How can an antibody grip a patch where greasy side chains and charges sit shoulder to shoulder? The biotinyl-binding domain of pyruvate carboxylase subunit B from Methanothermobacter thermautotrophicus posed that problem. Its site centred on a loop with a lysine between two methionines, flanked by strands bearing glutamates. Covering methionine is generally favourable, but taking a charge out of water is costly unless it finds a partner.

The target sequence: PEPVDVEGAVKSTMQGMVVKLKVSEGDQVNAGDVVAVVEAMKMENDIQTPHGGVVEKIYTAEGEKVETGDIIMVIK

The starting antibody Fv: VH: QVQLQQSGPRLVRPSQTLSLTCAISGDSVSPSNYLVNWIRQSPSRGLEWLGYTYYKSSWKNDYAVSVKSRITVNPDTSRNQFTLQLNSVTPEDTALYYCARIDVLEFKEYWGQGTLVTVSS VL: QSALTQPASVSGSPGQSITISCTGTSSYDISSLRVSWYQQHPDKAPKVLLYYDDSRASGVSSRFSGSKSGNTASLTISGLQAEDQADYHCSSYTSSTPEVFGGGTKLTVL

A model of the two together, with the target as the first chain:
Amino acid sequence: PEPVDVEGAVKSTMQGMVVKLKVSEGDQVNAGDVVAVVEAMKMENDIQTPHGGVVEKIYTAEGEKVETGDIIMVIK
Amino acid sequence: QVQLQQSGPRLVRPSQTLSLTCAISGDSVSPSNYLVNWIRQSPSRGLEWLGYTYYKSSWKNDYAVSVKSRITVNPDTSRNQFTLQLNSVTPEDTALYYCARIDVLEFKEYWGQGTLVTVSS
Amino acid sequence: QSALTQPASVSGSPGQSITISCTGTSSYDISSLRVSWYQQHPDKAPKVLLYYDDSRASGVSSRFSGSKSGNTASLTISGLQAEDQADYHCSSYTSSTPEVFGGGTKLTVL
């Protein structure tokens, strides 16, 4: 599988499982907002968006495994 | 190279407090992405989870229900170590006790060598 | 006694594949939990092999693979080697639930 490099991407910083999506497509967010929670091994880790905008597309689902660098969502 | 060195007394009398120290070398203790898992092992009960020690805004502990009323873990990050205390021990607490540093970013676990603690009179 | 059932022992010959099962009970269903697998050689601490049912921990050989179907998780070791002789433990957890370990399985390589 090839990496997807999309402007506005919020990527997982770790290997784990998405346990919570805190936003929905169409939501307005600010830089620093927690938009997802990833369980890495046995610990929950907040995923913050580096930029503000509108949630354009969510590429993951709760219960879905992610690898480091996988796109969780795109915010523009 | 990350290494965990465990220390503590090997014989404890019933009703006393078992105290174990887990010292981490080869890495500085940083709050973010840091988790210590506590496990013990005995022939009759196998591997048994005791709790997690982790950082989320502050140091936190989640303990197994079976020991929650008797267990405390105290972090000492200035010395890169964690101390587990189990109060009011009985012979059923006889076990090989482990601590394990879980590195969520590297997707690795580093286990201590284990400390065999015998509880008997 | 453990809420996770493993066979007490399994055996295989070098080069073969073997599978070790880990099954919850009617009151402890692991289908929605995460299963980890540990290898433990005599007098050594356990070493984690897999997380999340089938994700290998860093540095673990691809000969170790995992799966889960319903209330049963499985560890498969392909290309069995003498050094695979050890005890194998499963565990189940989530970040919000306590970790529970199976009783362990002794693997003998014949």

Every structure and outcome here came from computation, and none from an experiment. Binder residues are marked HC or LC for heavy or light chain and numbered sequentially along each, not by an antibody scheme. Unmarked residues belong to the target.

In the starting model, our first baseline, target Met41 lay among HC Ile102, Val104 and Phe107 of CDR-H3 and LC Tyr51 and Tyr52. Salt bridges joined LC Glu99 to target Lys42, LC Arg34 to target Glu39, and LC Asp54 to target Lys65.

The first variant, HC Glu109Gln with LC Tyr52Lys/Asp54Tyr, ranked lower. In CDR-L2, LC Tyr52 had covered target Gly16, Met17, Glu39 and Met41, and LC Asp54 had paired with Lys65, while HC Glu109 only grazed the site. The new complex could not be placed reliably, so we can only infer that removing a ring and an acid, and adding positive charge near Lys65, was unfavourable.

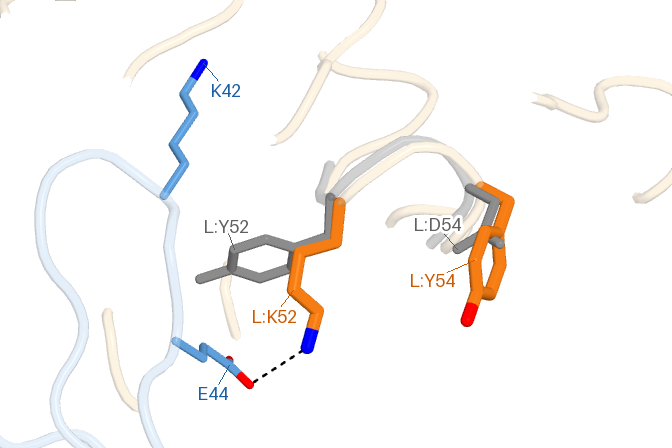
LC Tyr52Lys/Asp54Tyr with target Lys42 and Glu44, the old binder laid onto the new pose, with old side chains gray, new ones orange and target residues blue. The close-ups each come from a single predicted structure, whose polar contacts are dashed; a bond that most other predictions lack is treated as absent in the text.

With HC Val104Trp, predicted binding was essentially unchanged. The valine had rested on target Ala40 and Met41, and the indole extended that contact to Met14 and Asn45, while LC Ser95 lost a hydrogen bond to Glu39. There seemed to be room for bulk here, but little reward for it.

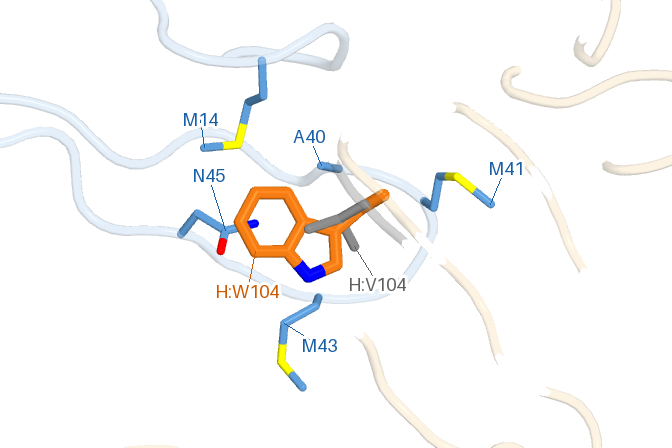
HC Val104Trp with target Met14, Ala40, Met41 and Asn45.

At the same position, HC Val104Gln ranked slightly higher and became the baseline. Glutamine kept the valine's packing, reached target Met43, and hydrogen-bonded to the backbone of Ala40 and Met43. Its methylenes can lie against nonpolar groups while its amide satisfies exposed backbone, which may explain the small gain.

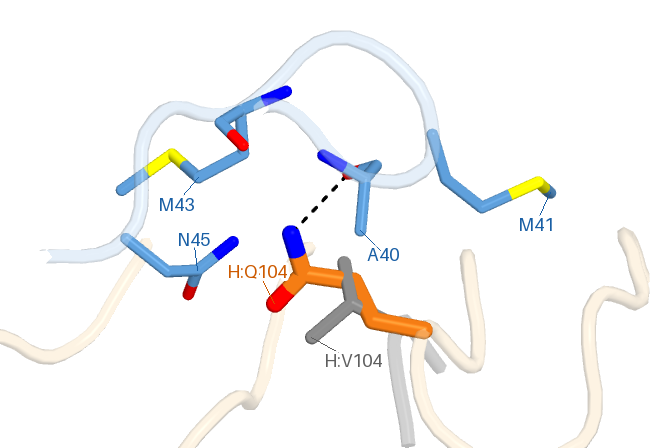
HC Val104Gln with target Ala40, Met41 and Met43.

HC Phe107Pro left the ranking about where it was and was not kept. The phenyl ring had touched target Gln15 and Met41, whereas proline met only Met41. Nearby, HC Leu105 settled on Met14 and HC Glu109 on Met41, so neighbours in CDR-H3 may have made up for the missing ring.

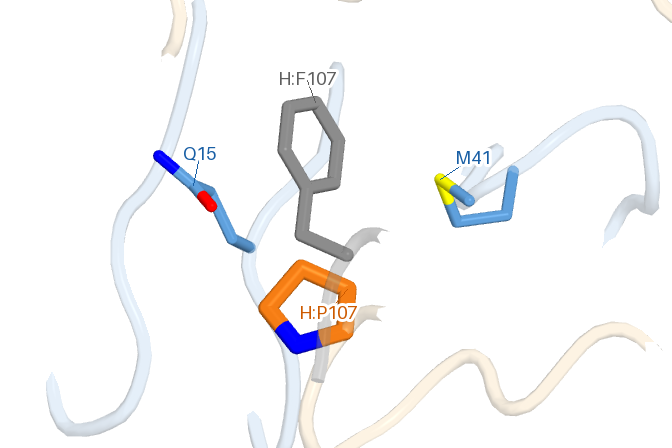
HC Phe107Pro with target Gln15 and Met41.

Combining HC Gln104Ile/Phe107Trp with LC Asp54Glu made no clear difference. Isoleucine preserved the packing on target Ala40, Met41 and Met43 but gave up the glutamine's hydrogen bonds. Tryptophan added one to the Gln15 backbone, and the longer acid still paired with Lys65. Gains and losses may have cancelled.

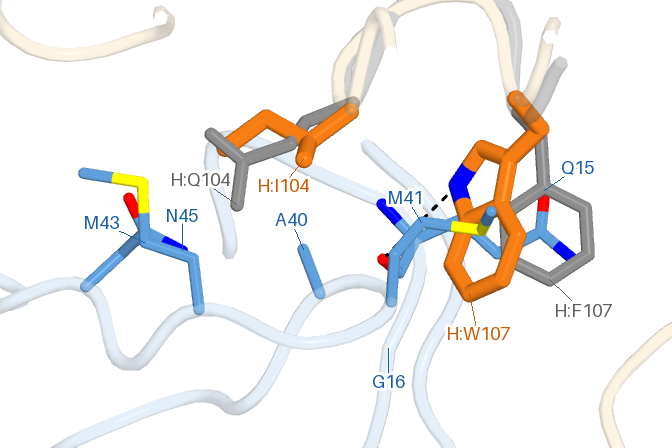
HC Gln104Ile/Phe107Trp with target Gln15, Ala40, Met41 and Met43.

HC Gln104Lys ranked about level with the baseline. Lysine lay along target Met41 and Met43 and hydrogen-bonded to Asn45, in place of the earlier backbone bonds. Another long chain with a polar tip could apparently do a similar job, but glutamine stayed.

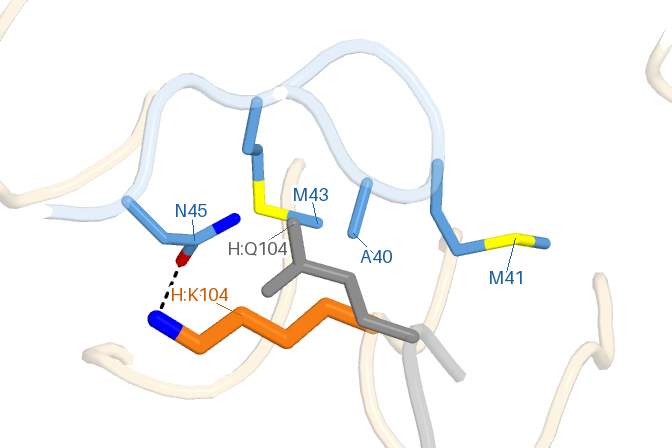
HC Gln104Lys with target Met41, Met43 and Asn45.

Next came HC Pro31Ile/Phe107Pro with LC Tyr52Phe, and predicted binding improved, so all three were carried forward. LC Tyr52 had hydrogen-bonded to the backbone of target Glu39 and Met41. Without the hydroxyl, the ring kept Gly16 and Met17 and also reached Gln15 and Lys65. CDR-H2 gained hydrogen bonds too, from HC Tyr54 to the Glu44 backbone and from HC Lys56 to Asn45.

HC Pro107, again against Met41, had been neutral alone, and HC position 31 had no lasting target contact before or after. Perhaps the untethered ring let the interface settle differently, but we cannot credit any one mutation.

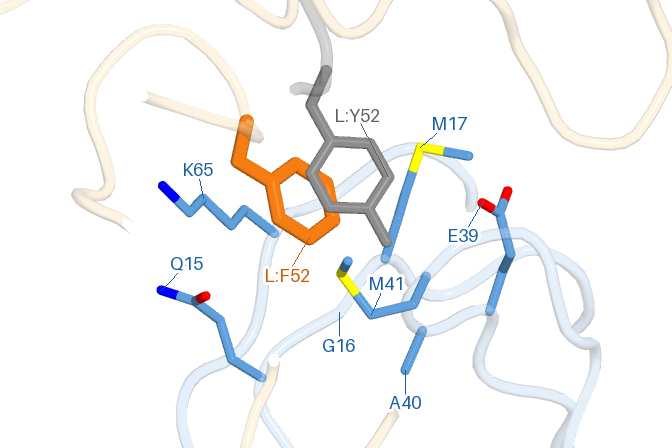
LC Tyr52Phe with target Gln15, Gly16, Met17, Glu39, Met41 and Lys65.

HC Ile102Tyr with LC Ser32Arg/Arg34Leu ranked higher and became the baseline in turn. The tyrosine packed against target Met41 and Lys42, as isoleucine had. In CDR-L1, LC Leu34 gave up the arginine's salt bridge to Glu39 and lay against Met17 and Lys65, while LC Arg32 merely brushed the target. Leucine plausibly suited the methionine and the lysine's hydrocarbon stem, though its share was not isolated. Elsewhere, HC Leu105 gained contact with Met14, and LC Phe52 now rested on Gln15 and Met41.

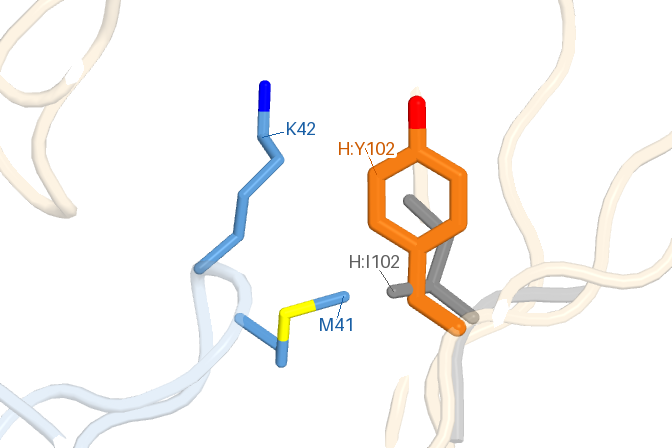
HC Ile102Tyr with target Met41 and Lys42.

For HC Gln104Met with LC Asp53His/Ser55Leu, predicted binding was sharply reduced. Each original residue had a polar role in this baseline: HC Gln104 hydrogen-bonded to target Asn45, LC Asp53 now held the salt bridge to Lys65, and LC Ser55 bonded to Gln15. No dependable structure emerged, so blaming the loss of those partners remains an inference.

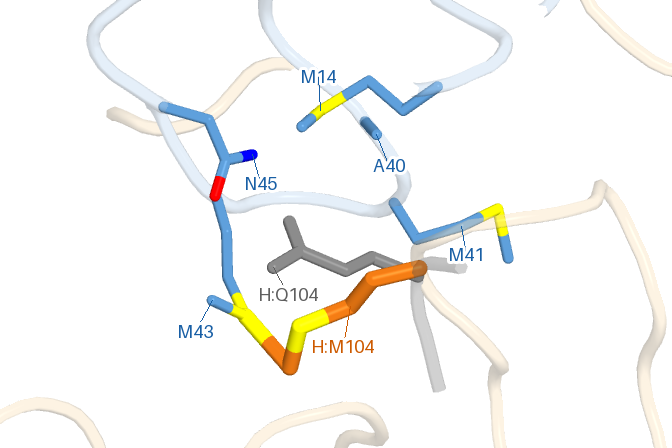
HC Gln104Met with target Ala40, Met41, Met43 and Asn45.

HC Gln104Ile/Leu105Gly with LC Thr94Ser ranked far lower, and its arrangement on the target was uncertain. Isoleucine could not keep the glutamine's bond to Asn45, but it had been tolerated earlier, and LC Thr94 had hardly touched the target. Suspicion therefore fell on the glycine, which removed the side chain covering Met14 and may have loosened CDR-H3.

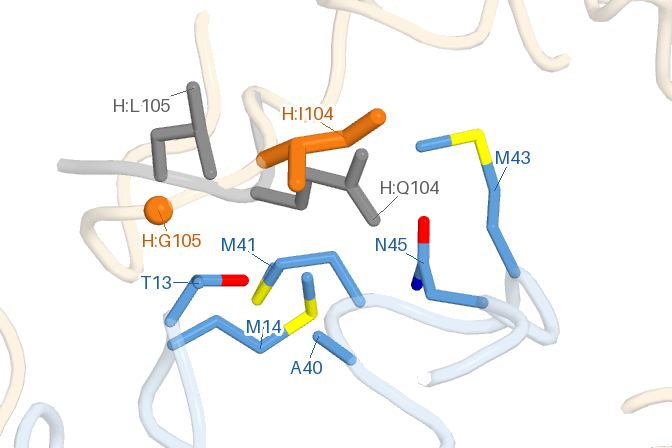
HC Gln104Ile/Leu105Gly with target Met14, Met41, Met43 and Asn45.

HC Tyr102Ile/Gln104Val with LC Phe52Tyr restored three starting residues and greatly reduced predicted binding. All three kept their packing partners, and the tyrosine bonded to the backbone of target Gln15 and Met41. However, the hydrogen bond to Asn45 disappeared, as did packing by HC Tyr52 on Lys42, HC Leu105 on Met14 and HC Glu109 on Met41. The local changes looked too modest for such a drop, suggesting a broader change in fit.

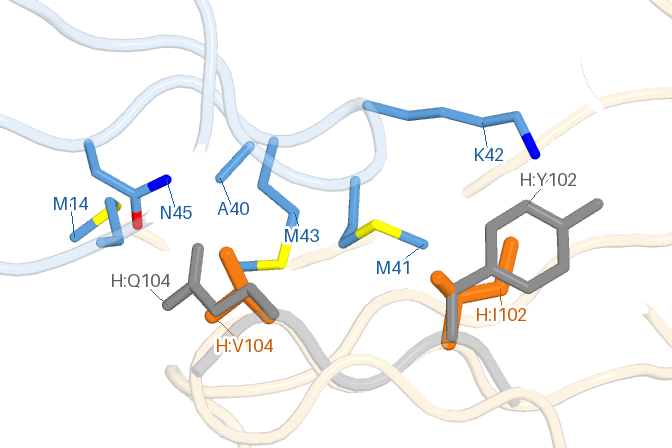
HC Tyr102Ile/Gln104Val with target Ala40, Met41, Lys42, Met43 and Asn45.

The light-chain variant LC Phe52Ser/Ser55Trp/Glu99Asp fell below the baseline. Serine retained the main-chain hydrogen bond to target Lys65 but lost the ring's packing on Gln15 and Met41. Tryptophan leaned on Gln15 where there had been a hydrogen bond, and the shorter acid still reached Lys42. The missing ring, along with a broken salt bridge between LC Asp53 and Lys65, offered a likely explanation.

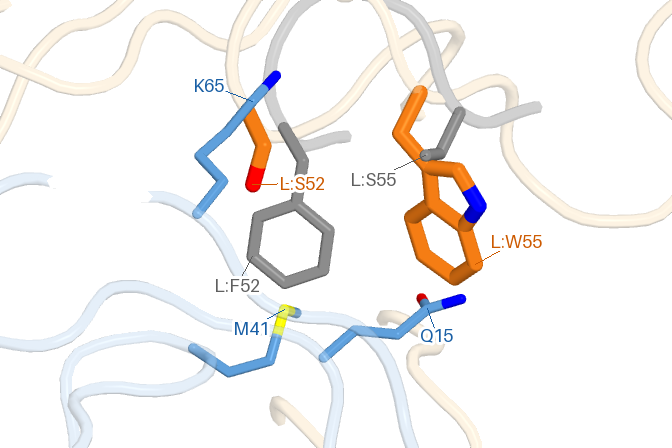
LC Phe52Ser/Ser55Trp with target Gln15, Met41 and Lys65.

HC Tyr102Thr, tried alone, left predicted binding about the same. Threonine held on to target Met41 but not Lys42, which gained a salt bridge from HC Glu109. The tyrosine stayed, yet its ring appeared dispensable. A residue that arrives in a successful combination need not be the reason for the success.

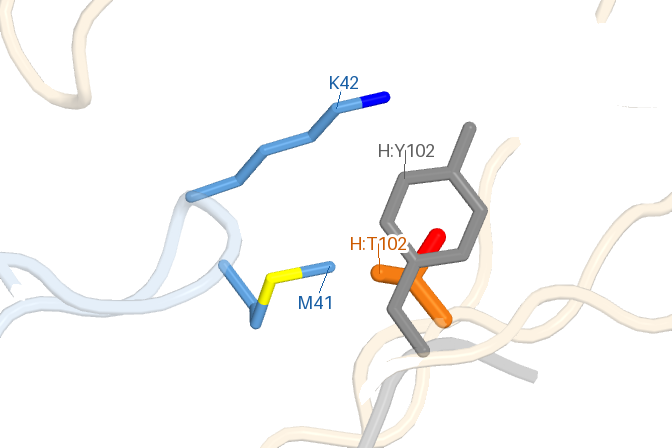
HC Tyr102Thr with target Met41 and Lys42.

HC Ser58Gly with LC Arg32Glu/Ser95Ile ranked lower. In CDR-L3, LC Ser95 had hydrogen-bonded to target Glu44. Isoleucine lost that bond, although it added packing on Val19 and a main-chain bond to Glu39. The other two positions made little or no contact. A hydrocarbon between two carboxylates may have been costly, as may a new acid near this acidic surface.

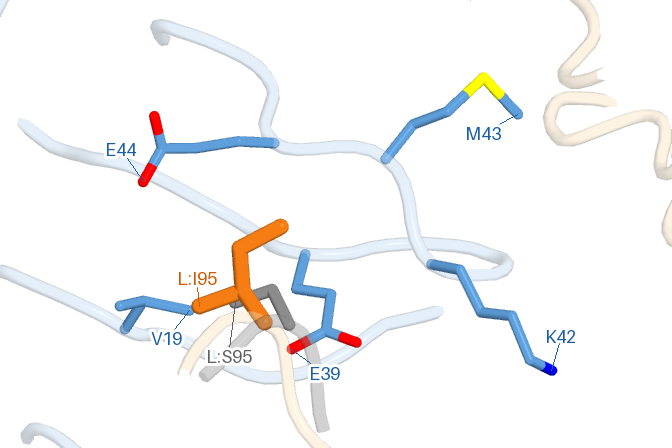
LC Ser95Ile with target Val19, Glu39 and Glu44.

With HC Tyr34Val and LC Leu34Gln/Phe52Ser, predicted binding dropped steeply. LC Gln34 kept target Met17 but lost Lys65, and LC Ser52 again left Gln15 and Met41 without the ring's cover. The LC Asp53 salt bridge also went, while HC position 34 only skimmed Met43 either way. Making two nonpolar light-chain contacts polar at once probably did much of the damage.

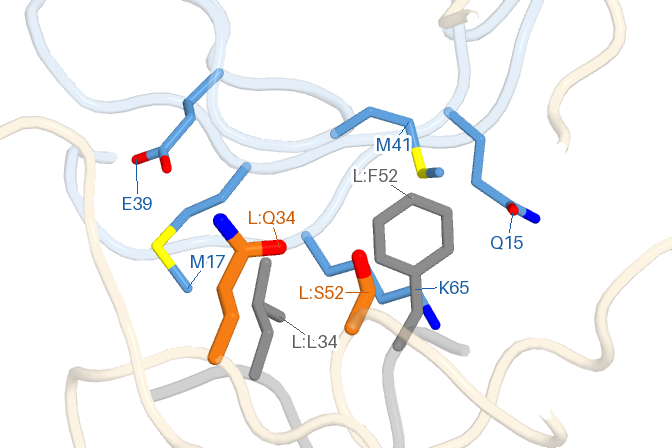
LC Leu34Gln/Phe52Ser with target Gln15, Met17, Met41 and Lys65.

HC Asn33Ser/Tyr102Ile with LC Ser95Ile reduced predicted binding. HC position 33 stayed at the fringe, and HC Ile102 touched target Met41 without the tyrosine's contact with Lys42. LC Ile95 once more traded the Glu44 hydrogen bond for contact with Val19. That repetition strengthened the case for serine there without proving it.

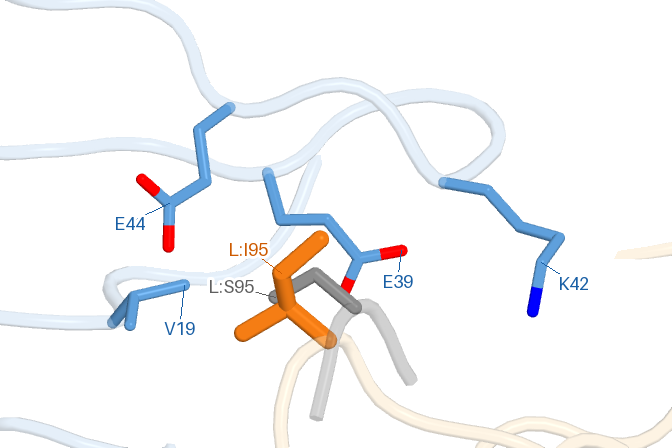
LC Ser95Ile with target Val19, Glu39, Lys42 and Glu44.

HC Tyr34Ile/Lys108Gly with LC Thr94Asp ranked below the baseline. All three positions made only glancing contact before and after, so their own contacts did not explain the result. HC Gln104, HC Glu109 and LC Phe52 all lost packing on target Met41, hinting at an indirect effect, perhaps from a more flexible CDR-H3 or an acid placed near Glu39.

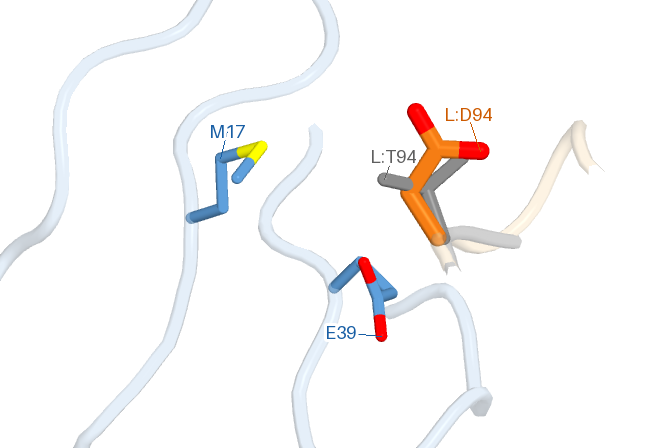
LC Thr94Asp with target Met17 and Glu39.

For HC Leu105Ala with LC Phe52Tyr/Thr94Asp, predicted binding was reduced. Alanine no longer reached target Met14. The tyrosine kept Gln15 but exchanged packing on Met41 for a bond to its backbone, and the aspartate remained peripheral. LC Asp53 also parted from Lys65. Poorer coverage of the methionines was one plausible cause.

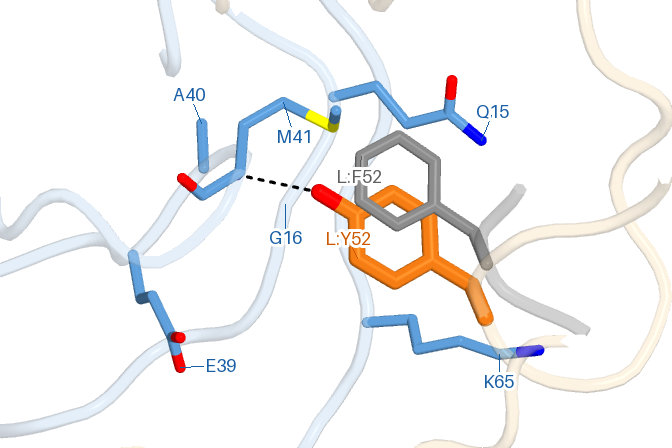
LC Phe52Tyr with target Gln15, Met41 and Lys65.

The best design, then, carried HC Pro31Ile/Ile102Tyr/Val104Gln/Phe107Pro and LC Ser32Arg/Arg34Leu/Tyr52Phe. It ranked far higher than the start, and its interface was predicted with moderate confidence.

Its sequence: VH: QVQLQQSGPRLVRPSQTLSLTCAISGDSVSISNYLVNWIRQSPSRGLEWLGYTYYKSSWKNDYAVSVKSRITVNPDTSRNQFTLQLNSVTPEDTALYYCARYDQLEPKEYWGQGTLVTVSS VL: QSALTQPASVSGSPGQSITISCTGTSSYDISRLLVSWYQQHPDKAPKVLLYFDDSRASGVSSRFSGSKSGNTASLTISGLQAEDQADYHCSSYTSSTPEVFGGGTKLTVL

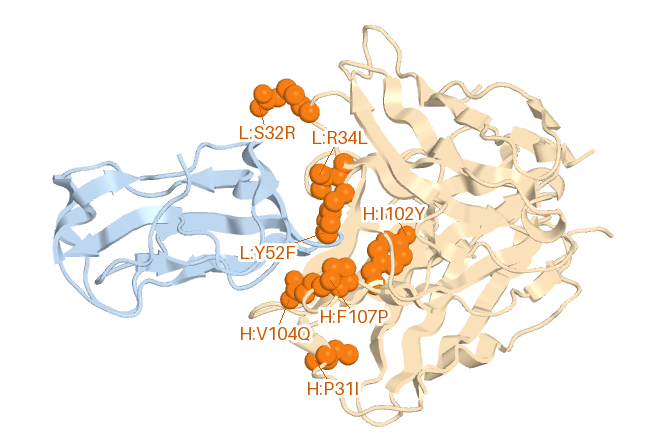
The whole final complex, with the target pale blue, the binder pale orange and side chains that differ from the start as orange spheres.

So what did this target want from a binder? The predictions favoured nonpolar cover for its methionines: LC Phe52 and CDR-H3 around Met41, LC Leu34 on Met17, and HC Leu105 on Met14. At HC position 104 they favoured a long side chain with a hydrogen-bonding tip, glutamine giving the only gain traced to a single mutation, and a slight one. HC position 102 accepted tyrosine or threonine, and HC position 107 an aromatic ring or proline.

Around that core, the preferred models kept polar partners: LC Glu99 for target Lys42, a CDR-L2 acid for Lys65, and the small hydroxyls of LC Ser55 and LC Ser95 for Gln15 and Glu44. The warnings all came from combined mutations and were therefore less certain. The predictions argued against shrinking HC Leu105, replacing LC Phe52 with serine or tyrosine, removing the acid beside Lys65, and putting aspartate at LC position 94 or isoleucine at LC position 95, next to the target's glutamates.